Fitting a nanobody to the anti-sigma F factor antagonist

How does a binder hold a helical surface where oily side chains lie among glycines, serines and charged groups? It has to cover the nonpolar parts without crowding them or stranding polar atoms away from water. That is the problem posed by this site on the anti-sigma F factor antagonist from Bacillota. All structures here are computed, and every effect on binding comes from a calculation on the interface, with no experiment behind it.

The target sequence: MEIEKLICDDCLIMRLRGELDHHQAEQVRAAADEALQDKGLQRLILNLGGLSFMDSAGIGVILGRYKQMQQRQGQMAICEIPRAVAKVLEISGIPRVIPFYKSEIEALRQTARGAAVKRRARQR

The starting nanobody: EVQLVESGGGLVQAGGSLRLSCVASGIDIADSVNAWYRQPPGNERDWVATILGDLTFYADSVKGRFTVSRDNAKNTLYLQMNSLEPEDTATYYCWDFLENIWGQGTLVTVSS

Backbone model:
């Protein structure tokens, strides 16, 4: 499993490549938890384009990050869902609460609109 | 051999409550992802709730009224439905991630 982290403005981008099993799920959770200690990060994008496999632990990582972003009143998006995991991810109900985008660029643009609205509401 | 069986559906008045059960056999659901779906008459299946361990999440239309839970010792998934509305009328299905299987469904009818 390769985990790449990028910070763009207030957004943490995590690119995952390989198999997301019980061992790798703990690595992703730890990497996200460490980066999100920076309270300035209000958006999380998970890029799943490199995944070949995901089990229930991987679903748990996604759901755990969703709850974490809800608690900080931030946003989360997923992008580049590979065919290998698309069906099971869809049935899990995750797409009904976390927006999915075709590309990382689209995810950045769409969550930036939401982030800008939240920043304006919180200014003052 | 692997099977999910829903039960607990029936006719209930608006404002009432029901508890649905989904008994799993041939698999252990303890570390799986489970979901409830519902299919209103003449419509597509629609997601209701998902559970993995302590993590739960719900469709907006049922938040605060429905609670999904599991009893791992009984290998059973539950859906507690409170404050039922006629719009909740549907066949309710449970789903399991490990085997990617569905139950046969249990009908819930909510009358006004």
């Amino acid at each position: 499993m390769e985990i790449e982290k990028l910070i763009c403005d207030d957004c943490l981008i995590m690119r995952l490549r390989g198999e997301l099993d019980h061992h790798q799920a703990e690595q992703v959770r730890a990497a996200a938890d460490e980066a999100l200690q920076d309270k300035g990060l209000q958006r999380l994008i998970l890029n799943l384009g490199g995944l070949s496999f995901m089990d229930s632990a991987g679903i748990g990582v996604i759901l755990g990050r969703y709850k974490q972003m809800q608690q900080r009143q931030g946003q989360m998006a997923i992008c580049e869902i590979p065919r290998a995991v698309a069906k099971v991810l869809e049935i899990s109900g995750i797409p009904r609460v976390i927006p999915f985008y075709k590309s990382e660029i689209e995810a950045l643009r769409q969550t930036a609109r939401g982030a800008a609205v939240k920043r304006r509401a919180r200014q003052r | 051999e692997v099977q999910l069986v829903e039960s607990g559906g029936g006719l209930v008045q608006a404002g009432g409550s029901l508890r649905l059960s989904c008994v799993a056999s041939g698999i252990d659901i303890a570390d799986s992802v489970n979901a409830w779906y519902r299919q209103p008459p003449g419509n597509e299946r629609d997601w209701v709730a998902t559970i993995l361990g302590d993590l739960t999440f719900y469709a907006d239309s049922v938040k605060g009224r429905f609670t999904v839970s599991r009893d791992n010792a009984k290998n059973t998934l539950y859906l507690q439905m409170n404050s039922l509305e006629p719009e909740d009328t549907a066949t309710y299905y449970c789903w399991d991630f490990l085997e990617n299987i569905w139950g046969q469904g249990t009908l819930v009818t909510v009358s006004s």

Numbering runs sequentially along each chain and follows no antibody scheme. The binder's three variable loops are CDR1, CDR2 and CDR3. Each variant is built on and compared with the parent, the best design so far.

What happens with glycine in place of Phe57, in the binder's CDR2? The variant ranks worse. The parent's ring lies against the target's Leu63, Gly93, Ile94 and Val97, and the variant has no reliable pose. Glycine offers no side chain, so it probably leaves this nonpolar patch uncovered.

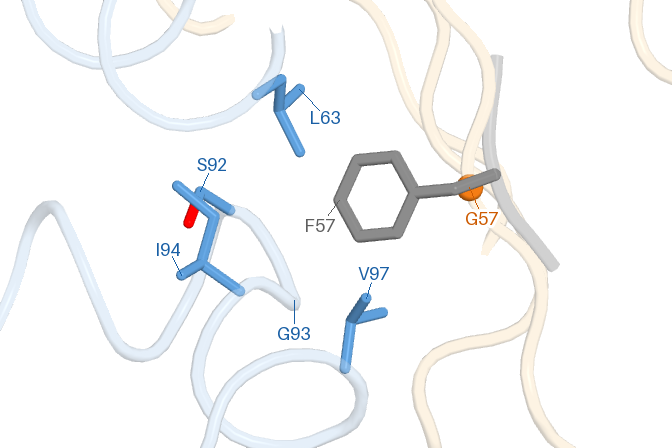
Glycine in place of Phe57 near the target's Leu63, Ile94 and Val97, with the old side chain gray, the new residue orange and target residues blue, as in all close-ups. The close-ups each come from a single predicted structure, whose polar contacts are dashed; some don't hold up in repeat predictions, and the text doesn't count them.

How does isoleucine fare in place of the binder's Leu52, also in CDR2? It underperforms in silico. Leucine rests on the target's Ile59, while the variant cannot be placed with confidence. The two residues are isomers, but isoleucine branches closer to the backbone, which suggests that shape matters here as well as oiliness.

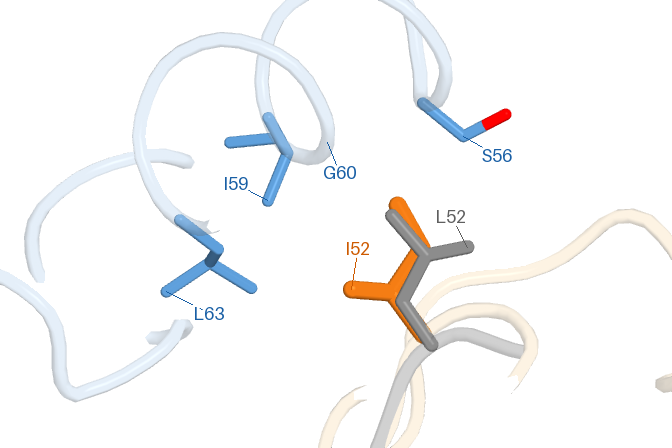
Isoleucine in place of Leu52, laid onto the parent's pose, near the target's Ser56, Ile59 and Leu63.

What about isoleucine in place of Ala35 in CDR1, with tyrosine in place of Phe97 in CDR3? Predicted affinity decreases sharply. In the parent, Ala35 only grazes the target's Ile91, and Phe97 covers the target's Asp55, Ser56, Ile59 and Val88. No dependable pose emerges for the variant. Extra bulk or a buried hydroxyl could be responsible, but the edits cannot be separated.

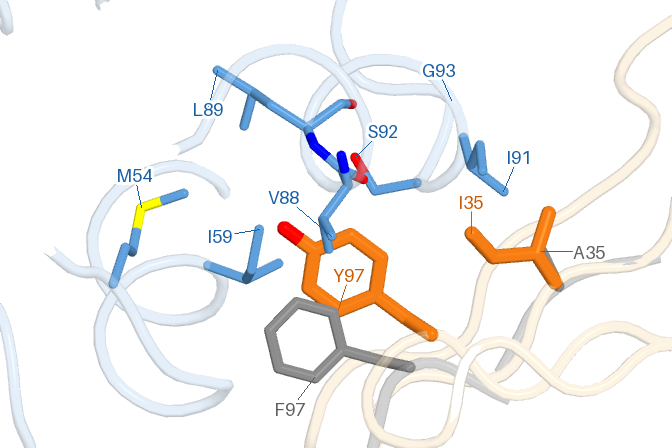
Tyrosine in place of Phe97 and isoleucine in place of Ala35, laid onto the parent's pose, near the target's Ile59, Val88 and Ile91.

What does tyrosine do in place of the binder's Thr56, in CDR2? This variant comes out far behind in the prediction. The threonine has no lasting contact with the target, and the variant's pose is uncertain, so contacts do not explain the loss.

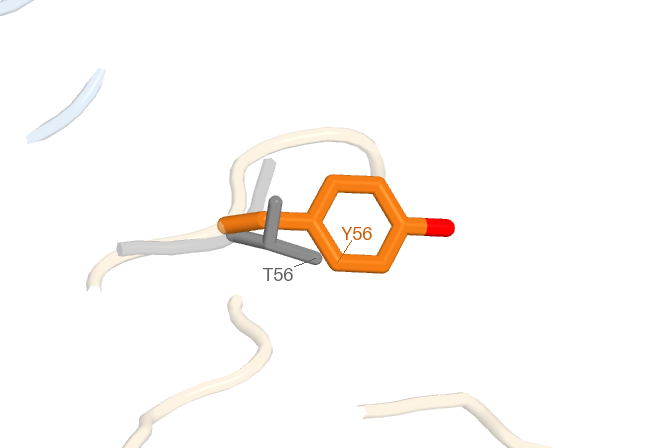
Tyrosine in place of Thr56, laid onto the parent's pose, with no target residue close enough to draw.

What follows from asparagine in place of the binder's Phe97? The variant ranks far worse and lacks a trustworthy pose. A short polar amide is probably a poor substitute for a ring that covers the target's Ile59 and Val88, since it reaches less far and is costly to remove from water.

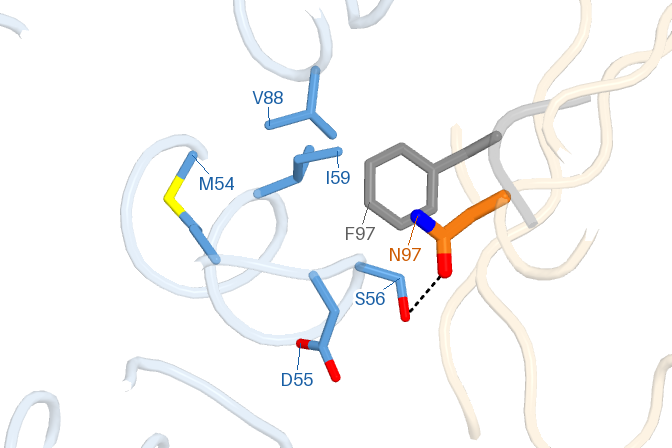
Asparagine in place of Phe97 near the target's Asp55, Ser56, Ile59 and Val88.

How about isoleucine in place of Val33 in CDR1, with tyrosine in place of Asn100 in CDR3? The pair underperforms in silico. The parent's Val33 meets the target's Ser56 and Ile59, while Asn100 just brushes the target's Ile91. Both edits add bulk, but with no reliable pose and two changes at once, the cause stays open.

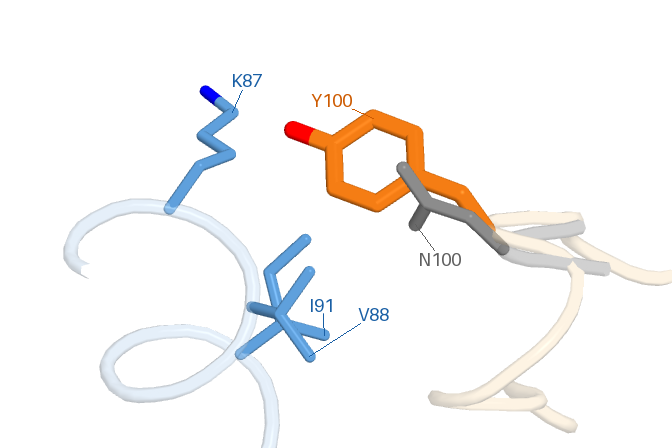
Tyrosine in place of Asn100, laid onto the parent's pose, near the target's Lys87, Val88 and Ile91.

What comes of phenylalanine in place of Leu55 in CDR2, with aspartate in place of Asn100? Predicted affinity increases greatly, and this variant becomes the parent. Leucine touched only the target's Leu63, whereas the ring also reaches its Gly64 and Lys67. Aspartate, close to asparagine in shape but negatively charged, forms a salt bridge with the target's Lys87. Either new interaction could help, and this variant alone cannot divide the credit.

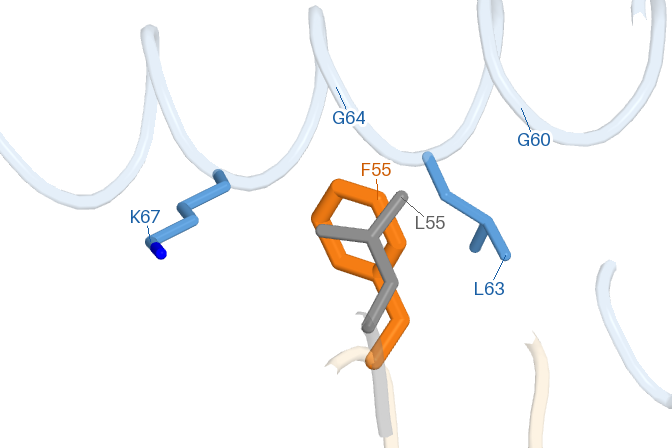
Phenylalanine in place of Leu55 near the target's Gly60, Leu63, Gly64 and Lys67.

What happens with glycine in place of the binder's Asp100? The variant ranks far worse. The salt bridge to the target's Lys87 disappears, and glycine makes no steady contact of its own. This points to the charge pair as important, although glycine may also loosen the loop.

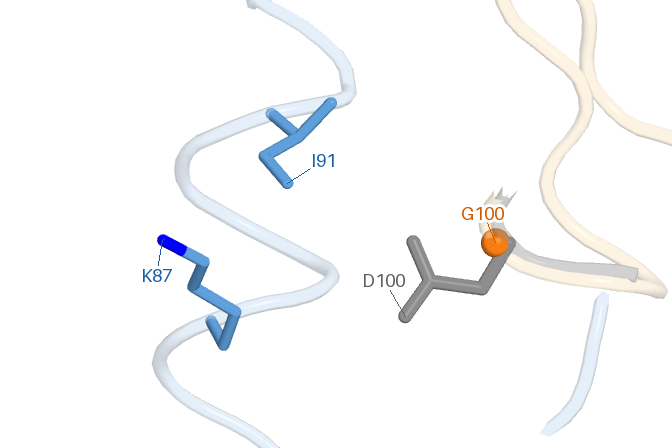
Glycine in place of Asp100 near the target's Lys87 and Ile91.

How does the binder fare with tyrosine in place of Phe55 and valine in place of Trp95, in CDR3? It comes out far behind in the prediction. In the parent, Phe55 lies along the target's Leu63, Gly64 and Lys67, and Trp95 leans on the target's Ile91. The variant adopts a different pose in which neither new residue keeps a contact. Losing the large tryptophan could unseat the binder, but the added hydroxyl cannot be ruled out.

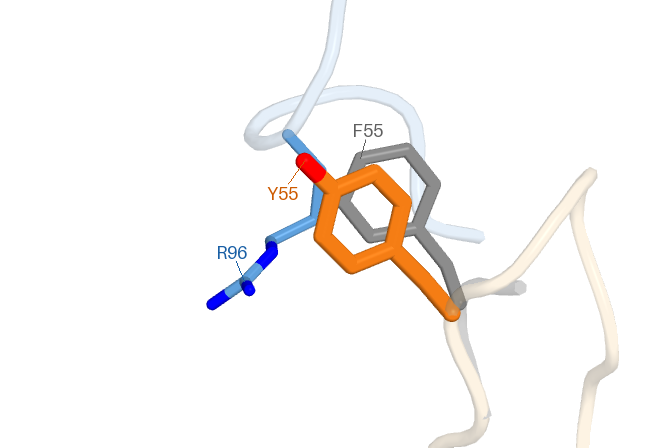
Tyrosine in place of Phe55, with the parent laid onto the variant's pose and the target's Arg96 drawn.

What does leucine do in place of the binder's Val33? The ranking is essentially unchanged, so the parent stays. Leucine keeps the contact with the target's Ile59 and trades its Ser56 for its Ser92, while the binder's Leu52 picks up Ser56. The contacts seem to be redistributed with little net gain.

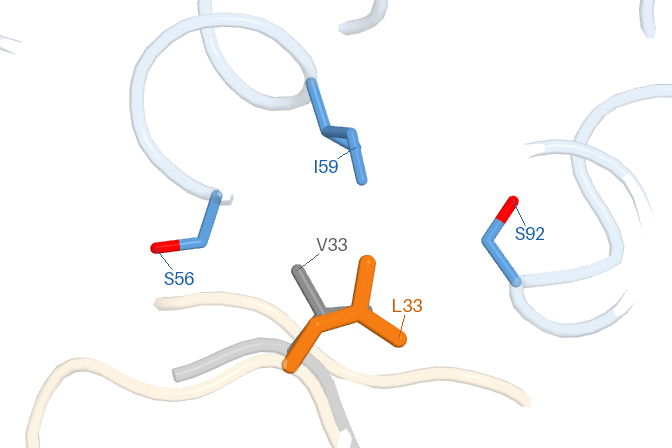
Leucine in place of Val33 near the target's Ser56, Ile59 and Ser92.

And valine in place of the binder's Phe97? Predicted affinity decreases steeply. The ring in this parent touches the target's Asp55, Ser56 and Val88, and the variant finds no convincing pose. Valine is nonpolar but short, so together with the asparagine result it suggests that this position needs reach.

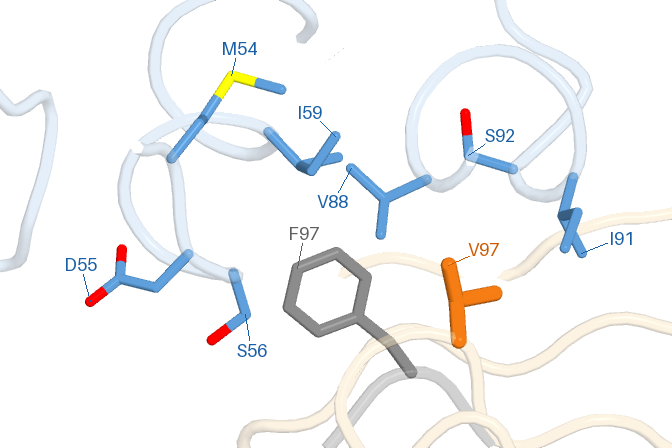
Valine in place of Phe97, laid onto the parent's pose, near the target's Asp55, Ser56 and Val88.

What results from leucine in place of both Val33 and Phe57 on the binder? This variant outperforms the parent in silico, and both edits are carried forward. Leu57 keeps the ring's contacts with the target's Leu63, Ile94 and Val97, and exchanges Gly93 for Tyr66. Leu33 holds the target's Ile59 but leaves its Ser56, which the binder's Leu52 now touches. The binder also loses a backbone hydrogen bond from its Asp31 to Ser56, and the contact of its Trp102 with the target's Ile91.

Since Leu33 alone made little difference, the gain probably comes from Leu57 or from the combination. The patch that fared poorly with glycine seems to need nonpolar cover, but not necessarily a ring.

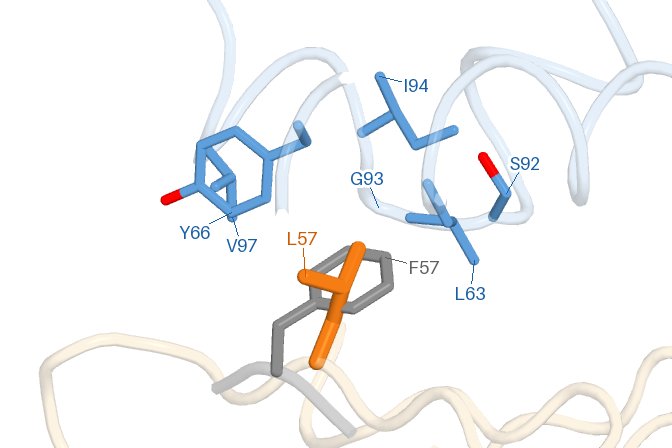
Leucine in place of Phe57 near the target's Leu63, Tyr66, Ile94 and Val97.

What if leucine returns in place of the binder's Phe55? The prediction is about level, and the parent keeps its phenylalanine. Both side chains meet the target's Leu63 and Gly64, and leucine adds Gly60. Nearby, the binder's Leu33 gains the target's Ser56, and its Leu52 loses the target's Leu63. The ring looks dispensable here, which suggests that Asp100 supplied most of the earlier joint gain.

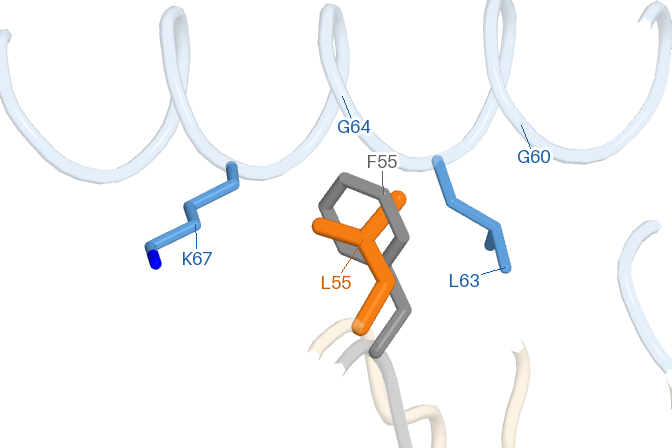
Leucine in place of Phe55 near the target's Gly60, Leu63, Gly64 and Lys67.

How does arginine do in place of the binder's Asp100? It ranks worse. The salt bridge with the target's Lys87 is gone, arginine settles on no target residue, and the binder's Leu52 slips off the target's Ser56. A positive side chain cannot pair with lysine and may be repelled by it.

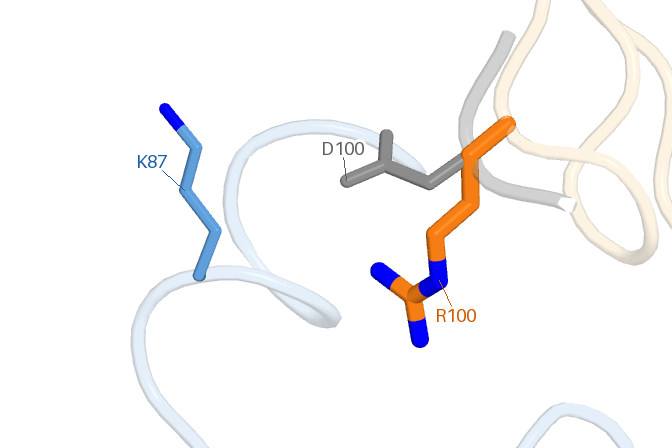
Arginine in place of Asp100 near the target's Lys87.

What about isoleucine in place of the binder's Phe55, with methionine in place of its Asp100? The variant underperforms badly in silico. Isoleucine retains the target's Leu63 but not its Gly64, and methionine forms no stable contact where the salt bridge was. The binder's Thr50 also leaves the target's Ser92, and its Leu52 leaves the target's Ser56 and Ile59. Losing the charge fits the other results at position 100, though isoleucine may contribute.

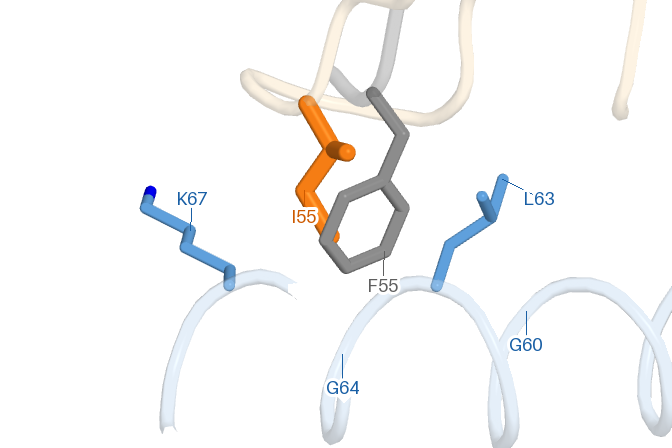
Isoleucine in place of Phe55 near the target's Gly60, Leu63, Gly64 and Lys67.

What does methionine do in place of the binder's Phe97? It comes out ahead in the prediction and is kept. Methionine preserves the contacts with the target's Asp55, Ser56 and Val88 and adds Ile59. The binder's Asp31 regains its hydrogen bond and its Trp102 meets the target's Ile91 again, while its Leu57 loses the target's Ile94. Methionine has the length that valine and asparagine lack, and its flexibility may let it fit more closely than a rigid ring.

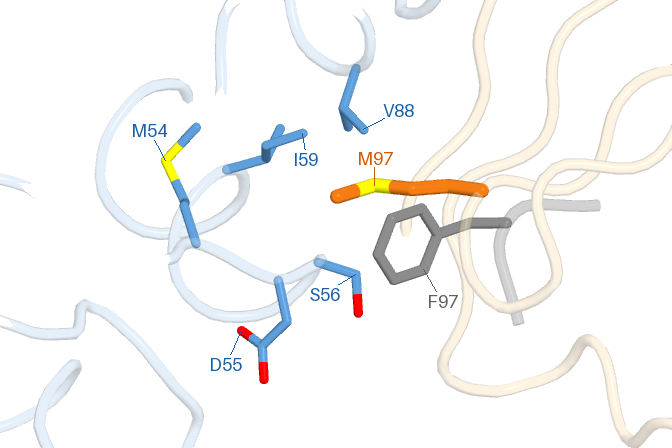
Methionine in place of Phe97 near the target's Asp55, Ser56, Ile59 and Val88.

Which design ranks best overall? It is this methionine variant, which carries Leu33, Phe55, Leu57, Met97 and Asp100. It ranks far better than the start, and its interface is predicted with confidence.

The final sequence: EVQLVESGGGLVQAGGSLRLSCVASGIDIADSLNAWYRQPPGNERDWVATILGDFTLYADSVKGRFTVSRDNAKNTLYLQMNSLEPEDTATYYCWDMLEDIWGQGTLVTVSS

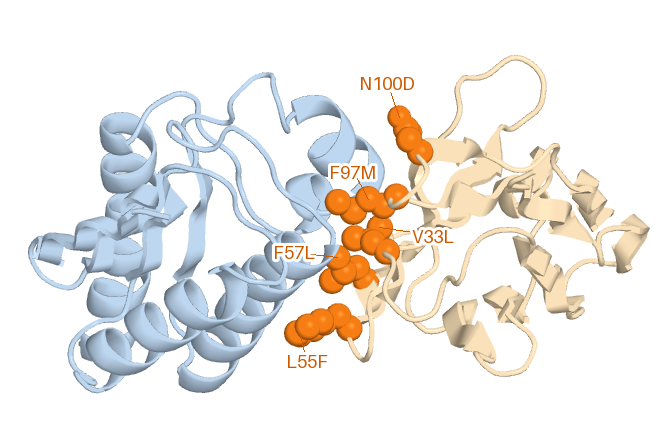
The final complex, with the target pale blue, the binder pale orange and side chains that differ from the start as orange spheres.

What does this target want from a binder? The predictions favor well-fitted nonpolar cover together with an acidic side chain, aspartate at binder position 100, facing the target's Lys87. They favor a long, flexible, nonpolar residue at binder position 97, over the target's Ile59 and Val88. In CDR2 they favor leucine at 52 against the target's Ile59, and leucine at 57 against its Leu63 and Val97. Binder position 55 accepts leucine or phenylalanine, and position 33 valine or leucine.

Other modelled contacts persist without having been tested singly. The binder's Tyr37, Trp95 and Trp102 surround the target's Ile91, its Trp47 covers the target's Gly93, Arg96 and Val97, and its Asp46 pairs with Arg96. Hydrogen bonds link the binder's Asp31, Tyr37 and Thr50 to the target's Ser56, Ile91 and Ser92, respectively.

On the binder, the predictions argue against short side chains at 97, glycine at 57, isoleucine at 52, tyrosine at 56, and giving up the negative charge at 100.